Q: Which surface of Sanguibacter flagellar assembly protein FliW does this 83-residue minibinder cover?

The target: MTAVPPAHTAADDHVRLVAPLLGLGGTLDFTLRALDEHGTVFALRSEDACDDAPGTRLYLVHAAAHVAGYAPDTTAMHLALLGEDGVASSPDDIATLVVLNPEGADGVPTVNLLAPLLVDTRTHRAVQVVLEGDWPVQTPLSPTSVRKTS

The starting binder: SLSKKDKKILKVKLYNLPNAYDLKPEQKENVLKQVKEIYKKSGISKKEGKKIYDEHKKAIENEPEKDSEEKVLERLRKYLGKN

Co-folded model of the target and the binder:
């Protein structure tokens, strides 16, 4: 049995936003590329930068890897927004990424916990949502205190 | 006056804007217009709103050197582990 080629080259990184990033408008097609070995820090870049428009670029981190205690509910509305062909996304497929300001406040990088980017890792559809709770928009990262010994 | 949900949306727009790179001149103008509208609608004090607007205007019009991908990782090194 021969392997079927991927449907898209380099596009293992491709993400389709189902709505524009809040306040930024523009294209819905982005490349989401991991920057670190463990796939927990990302750059999100618009794919429309080639011709008439400069791109849009954001940095994000995987919330489960870097924001202890942050597990916001994925609502039925979120899953329906990400769904395709009338089928809602499964909560088991959702990665929660938070927008990173690497320059941060007072030299400490910060993340936005109020408006994560939800990514369906099966379909590569994504959306930035505003959570119902009172989440901060500038949350400093905490330095890791755990060293891996192996 | 704006609903609580609308205030949150405007707050997110306000904080997304400084993280965007490579905007066209007309996008920069539109962003600054949105920041001004957000400040007027959000219920923050006029003094605070003007301070935030001026910070965004400076960041957007001067487009400061922002970290390359390599520098982002280096800046985050102690927050991400040492492997």
């Amino acid at each position: 049995m021969t392997a079927v080629p991927p449907a898209h080259t380099a596009a293992d990184d491709h993400v389709r936003l189902v709505a524009p990033l809040l306040g930024l408008g523009g294209t819905l097609d982005f490349t989401l590329r991991a920057l670190d070995e463990h796939g927990t820090v990302f750059a999100l870049r618009s794919e429309d930068a080639c011709d008439d428009a400069p791109g849009t670029r954001l940095y994000l981190v995987h919330a489960a890897a870097h924001v202890a205690g942050y597990a916001p509910d994925t609502t039925a509305m979120h899953l329906a927004l990400l769904g395709e062909d009338g089928v809602a996304s499964s909560p088991d497929d959702i990665a929660t990424l938070v927008v990173l300001n690497p320059e941060g406040a007072d030299g400490v990088p910060t993340v936005n916990l109020l408006a994560p980017l939800l990514v369906d890792t099966r379909t590569h559809r994504a959306v930035q949502v505003v959570l119902e709770g009172d989440w901060p928009v500038q949350t400093p990262l905490s330095p890791t205190s755990v060293r891996k010994t192996s | 006056s704006l609903s609580k949900k609308d205030k949150k949306i405007l707050k997110v727009k306000l904080y997304n804007l400084p993280n965007a790179y490579d905007l066209k001149p007309e996008q920069k103008e539109n962003v600054l217009k949105q920041v001004k509208e957000i400040y007027k609608k959000s219920g923050i004090s006029k003094k605070e709103g003007k301070k935030i607007y001026d910070e965004h205007k400076k960041a957007i019009e001067n487009e400061p050197e922002k970290d390359s991908e390599e520098k982002v990782l280096e800046r985050l090194r102690k927050y991400l582990g040492k492997n």

A: Mostly strands and loops. Binder helix 1 lies on target L22, L114 and V137, while helix 4 covers V41, Y59 and L100, beside the basic R33, R45 and R57. All structures and outcomes here are computed predictions, plausible but unverified. Each design is built on and compared with the reference, the best binder so far.

Q: Binder Y21 rests on target R57, and binder K66 has no steady contact. Would you expect Y21L/K66R to help engagement?

A: No, predicted engagement seems unaffected. L21 only grazes the target, and R66 gains a backbone hydrogen bond to target Y59, perhaps compensating.

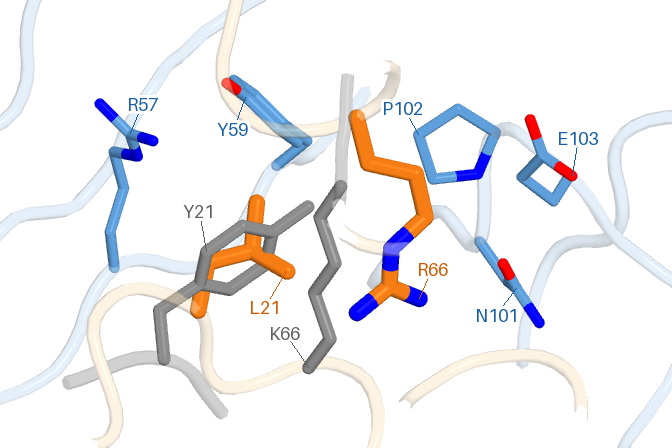
Y21L/K66R near target R57 and Y59, with old side chains gray, new ones orange and target residues blue. In every panel, a dashed line is a polar contact in that particular model; the text goes by what most predictions agree on, which may be fewer bonds.

Q: Binder E65 brushes target E103, and R75 lies against P102. Is E65S/R75G predicted to bind better or worse?

A: Neither; about the same. Both contacts vanish, suggesting they contribute little.

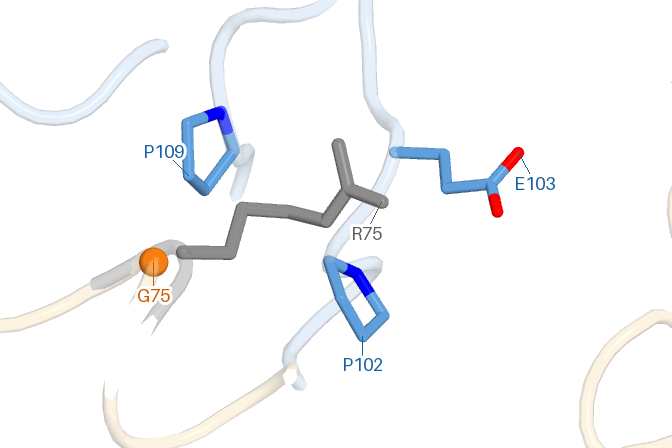
R75G near target P102 and E103.

Q: Binder S68 grazes target Y59, and K82 has no steady partner. Is the predicted effect of S68I/K82Q on affinity positive, negative or null?

A: Negative. I68 packs against Y59, but binder K8 loses a hydrogen bond to target E132. The contacts offer no clear explanation.

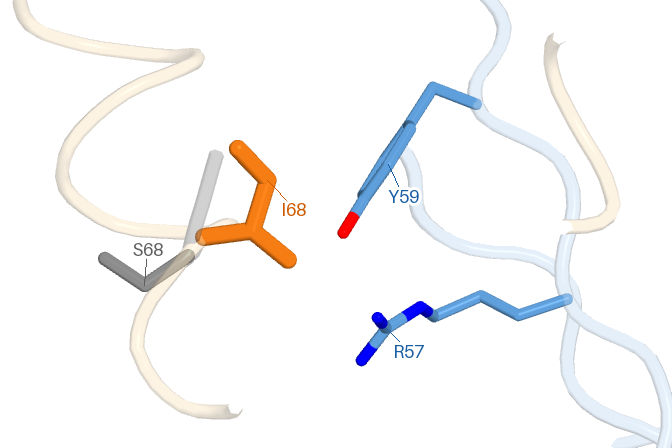
S68I near target R57 and Y59.

Q: Returning to the binder residues beside target E103 and P102, does E65S/R75D hurt binding?

A: No, predicted binding is essentially unchanged. S65 brushes target R57 and D75 makes no lasting contact, so binder R75 again looks dispensable.

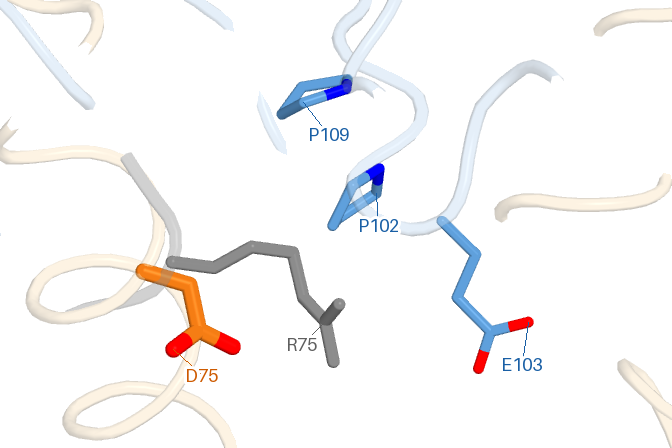
R75D near target P102 and E103.

Q: Binder D67 bonds through backbone to target Y59, near the like-charged E103, and L80 touches V41 and H66. Is D67Y/L80F a downgrade?

A: No, a predicted lateral move. Y67 packs against target E103, and F80 also reaches V61 and L141. Contacts lost by binder K8, Y21 and R75 may cancel these gains.

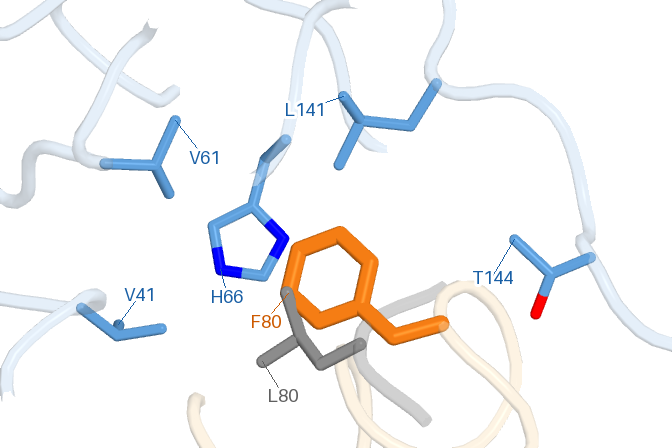
L80F among target V41, V61, H66 and L141.

Q: In helix 1, binder V12 nestles among target L22, L114 and A115, while L14 has no steady contact. Should V12T/L14K help engagement?

A: No, it is expected to hinder engagement greatly, and no reliable pose emerges. A hydroxyl may suit that greasy patch poorly, or K14 may unsettle the binder's fold.

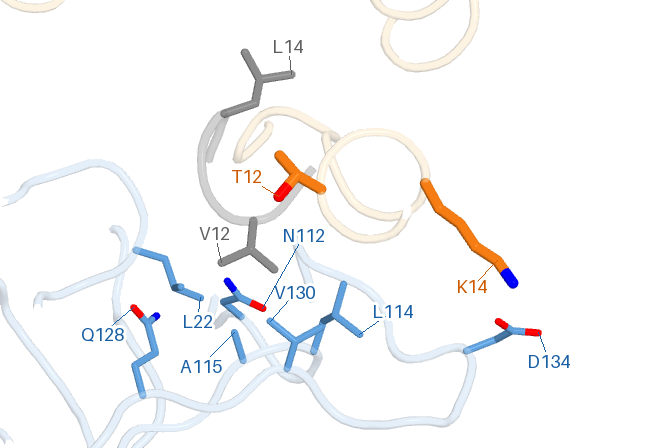
V12T/L14K laid onto the reference pose, near target L22, L114 and A115.

Q: Binder Y15 lies on target V137 and Q138, and L17 skims G23 and L24. Would Y15I/L17V bind better or worse?

A: About the same, as modelled. I15 just reaches target N112, and V17 keeps its light contacts. The ring seems unnecessary in this pose.

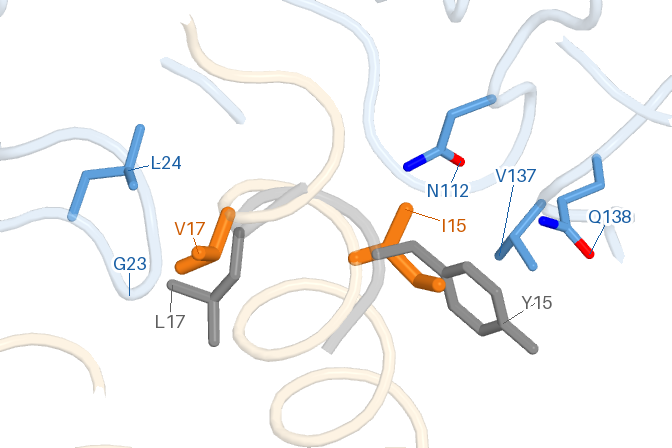
Y15I/L17V near target L24, N112 and V137.

Q: Binder Y21 contacts target R57, and V72 contacts Y59 and P102. What is the effect of Y21D/V72Y on predicted affinity?

A: Negative. D21 forms salt bridges with target R45 and R57, but Y72 keeps only P102, and binder R75 and L76 lose contacts. The bulky ring may unseat helix 4.

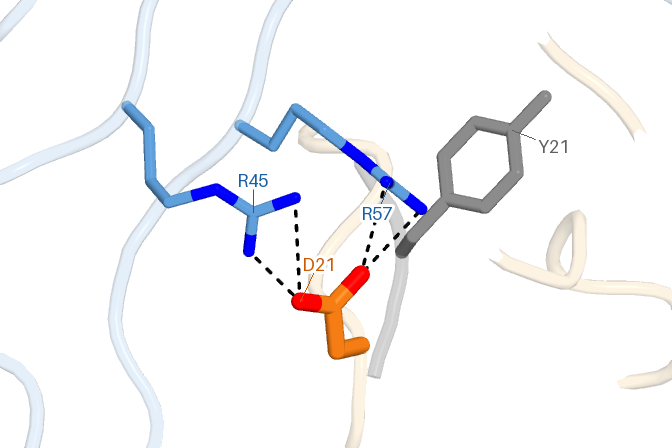
Y21D near target R45 and R57, with the old binder laid onto the new pose.

Q: Binder A20 grazes target T56, and E55 has no steady partner. Does A20V/E55R hurt binding?

A: No, it is predicted to help, and becomes the reference. V20 packs against target P54, while R55 brushes G104 and Q138. Added nonpolar contact may explain the gain, though either substitution could be responsible.

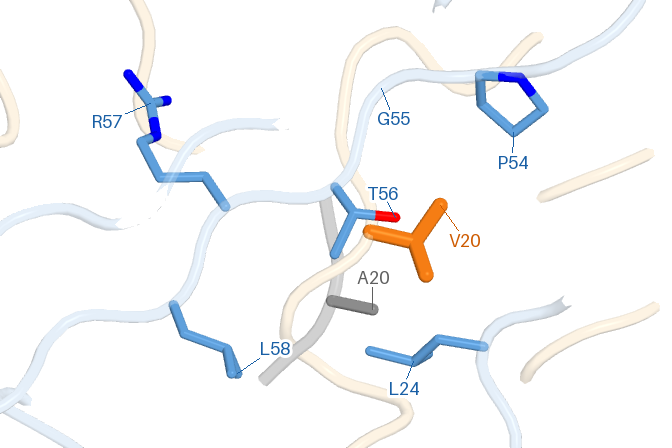
A20V near target P54 and T56.

Q: Binder V20 now meets target P54, and L76 sits on V41, L100 and P109. Is V20P/L76V a downgrade?

A: Yes, a predicted downgrade. P20 loses contact, its neighbours lose backbone bonds to target G55 and R57, and V76 misses V41. Proline may distort the loop, and valine may be too short.

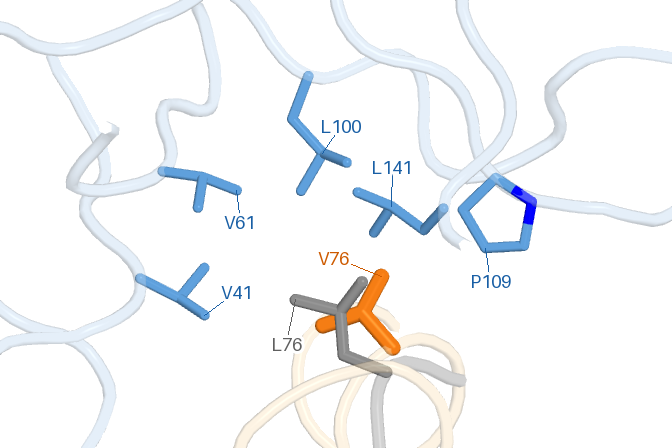
L76V near target V41, L100 and P109.

Q: Binder Y21 lies along target G55 to R57 and hydrogen-bonds to R45, while N83 has no steady contact. Would you expect Y21W/N83G to help?

A: No, modelled engagement weakens. W21 keeps the backbone bond to target G55 but loses R45 and T56, so tryptophan may fit less well.

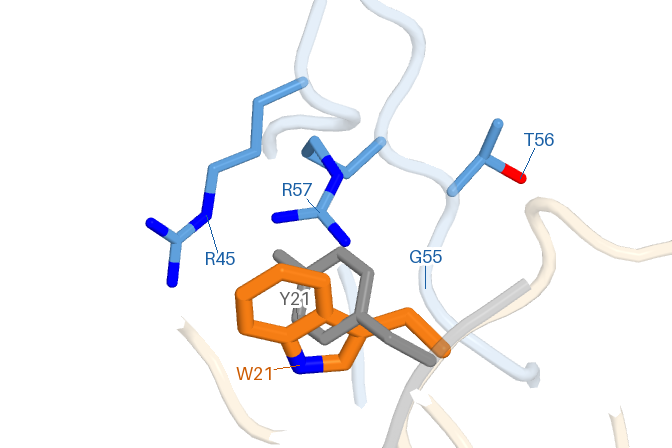
Y21W near target R45, G55 and R57.

Q: Binder N19 pairs backbones with target R57 and touches L58, and K24 grazes D51. Would N19Y/K24H bind better or worse?

A: Worse than the reference, by prediction. Y19 moves onto target V99, L100 and N101, and H24 meets P54. Backbone bonds to target R57 and G55 disappear, possibly loosening the binder's loop.

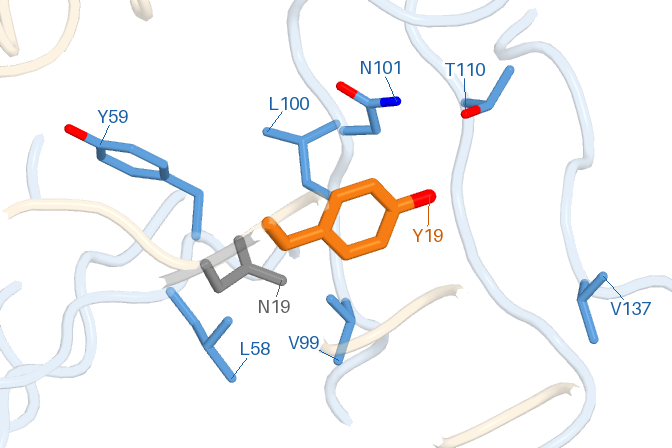
N19Y near target L58, V99 and N101.

Q: Binder K13 lies on target L22 and G23, and K82 has no steady partner. Is the effect of K13M/K82L on affinity positive, negative or null?

A: Strongly positive, as computed, making this the reference. M13 keeps the same partners, L82 gains target D36 and V41, and the pose shifts, bringing binder N19 onto target V99 and N101, and V20 onto L58. Nonpolar side chains probably suit these largely greasy patches, but the credit cannot be divided.

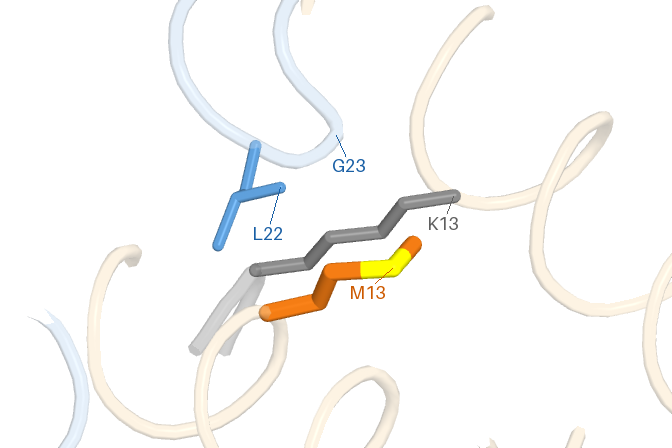
K13M beside target L22 and G23.

Q: Binder E69 forms salt bridges with target R33, R45 and R57, while K51 makes no steady contact. Does K51E/E69K hurt binding?

A: Yes, it badly hurts predicted binding. Neither new residue holds the target. The arginine cluster likely repels lysine, though K51E may contribute.

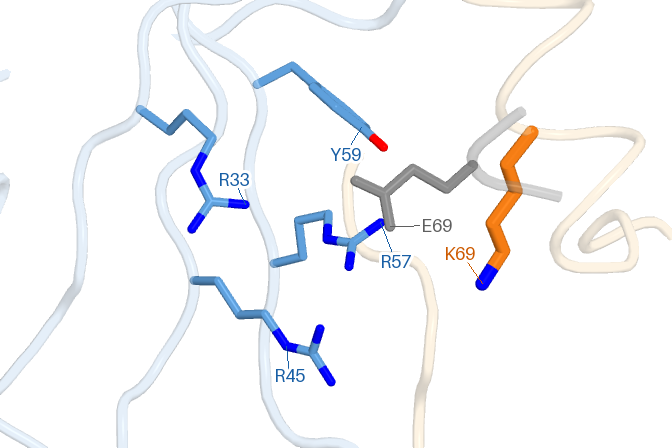
E69K near target R33, R45 and R57.

Q: Binder L76 now rests on target L100 and P102, with K51 off the interface in helix 3. Is K51E/L76V a downgrade?

A: Yes, a large predicted downgrade. V76 touches target L100 and P109, E51 has no partner, and binder Y21 loses target P102 and E103. The shorter side chain may reseat helix 4, but its effect is not isolated.

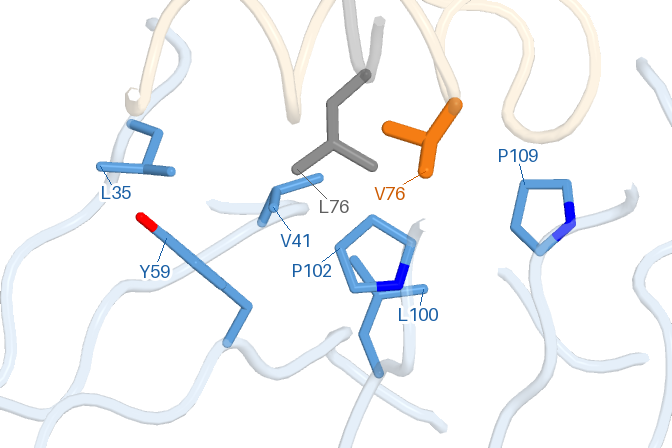
L76V near target L100, P102 and P109.

Q: Binder K11 leans on target V137, and S68 now lacks steady contact. Should K11R/S68P help engagement?

A: No, it is expected to hinder engagement severely. R11 only skims V137, P68 meets target R57, and the pose shifts, pulling binder N19 off target V99 and N101. Proline may constrain the approach to helix 4, or arginine may fit poorly.

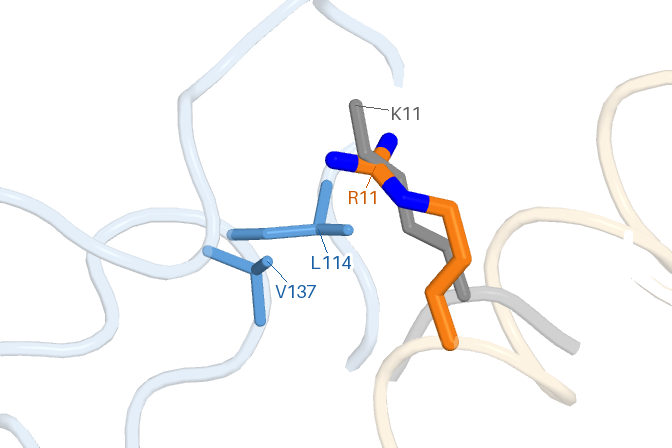
K11R near target L114 and V137.

Q: With binder K11 on target V137 and K51 unengaged, would K11R/K51E bind better or worse?

A: Far worse, as modelled. R11 keeps V137 and E51 stays free, yet binder Y21 loses its backbone bond to target R57 and its packing on Y59 and P102. The local contacts do not explain why.

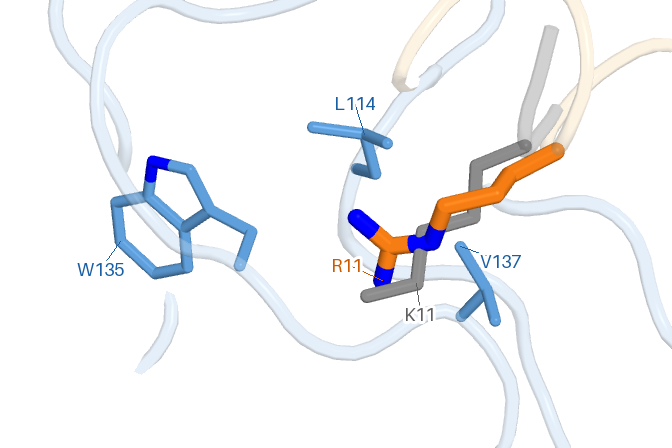
K11R near target L114, W135 and V137.

Q: Binder Y21 now spans target R57, Y59, P102 and E103, while K47 has no steady contact. What is the effect of Y21A/K47E on predicted affinity?

A: Strongly negative. A21 retains only R57, E47 has no partner, and binder D22 loses its salt bridge. The ring probably matters more in this pose than at the start, although K47E could share the blame.

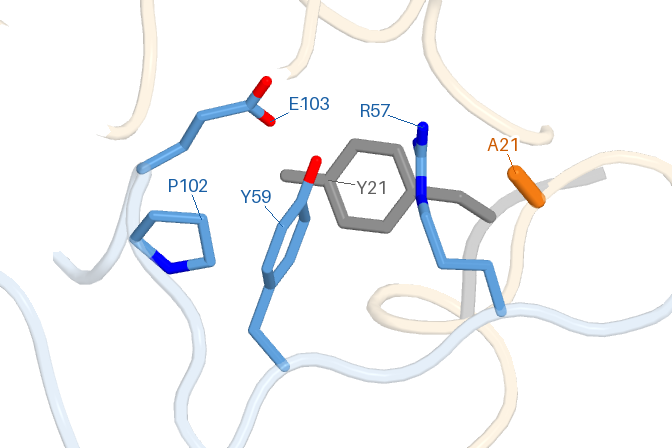
Y21A near target R57, Y59, P102 and E103.

Q: Binder D22 touches target P54, bonds through backbone to T56 and pairs with R57, and K11 meets V137. Does K11R/D22E hurt binding?

A: Yes, predicted binding suffers. R11 keeps V137, but E22 retains only P54. The longer acid may be misaligned, though every design containing K11R fares worse.

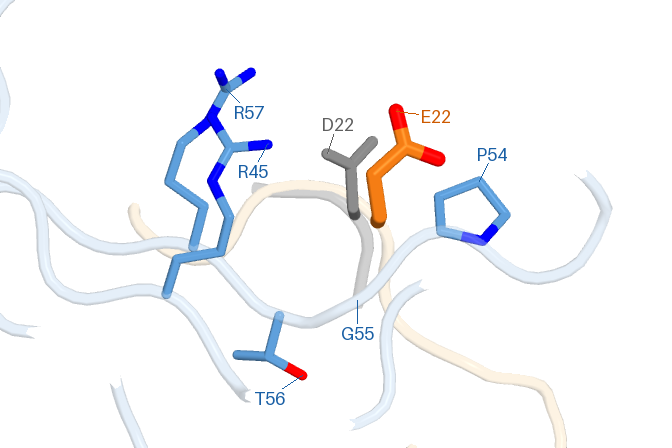
D22E near target P54, T56 and R57.

Q: Which design is best overall?

A: The one carrying K13M/A20V/E55R/K82L, predicted to bind far better than the start, with a confidently modelled interface.

Its sequence: SLSKKDKKILKVMLYNLPNVYDLKPEQKENVLKQVKEIYKKSGISKKEGKKIYDRHKKAIENEPEKDSEEKVLERLRKYLGLN

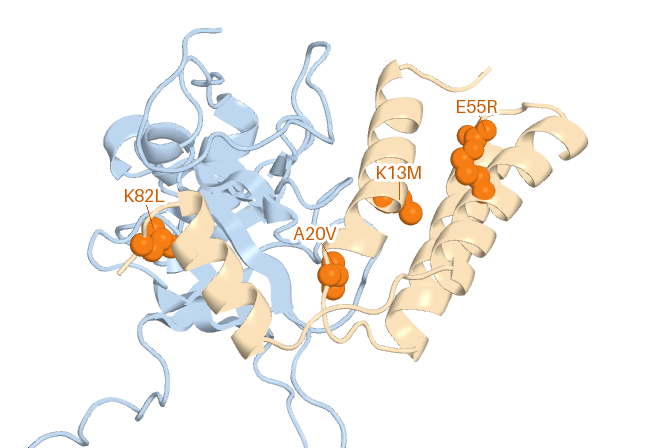
The final complex, with the target pale blue, the binder pale orange and substituted side chains as orange spheres.

Q: What does this target want from a binder?

A: The predictions favor nonpolar contacts on two patches: binder V12 and M13 around target L22, and binder V72, L76 and L82 across target Y59, L100, P102 and V41. They also favor acids facing the target's arginines, with binder E69 meeting R33, R45 and R57, and the short D22 meeting R57. In the binder's loop, they favor a small hydrophobe at 20 and, in the final pose, tyrosine at 21.

Designs fare worse with a polar residue at binder position 12, a positive charge at 69, a shorter side chain at 76, tyrosine at 19 or 72, proline at 20 or 68, K11R or K51E. Positions 15, 65 and 75 look tolerant in the starting pose. Since all substitutions come in pairs, each single-position preference remains an inference.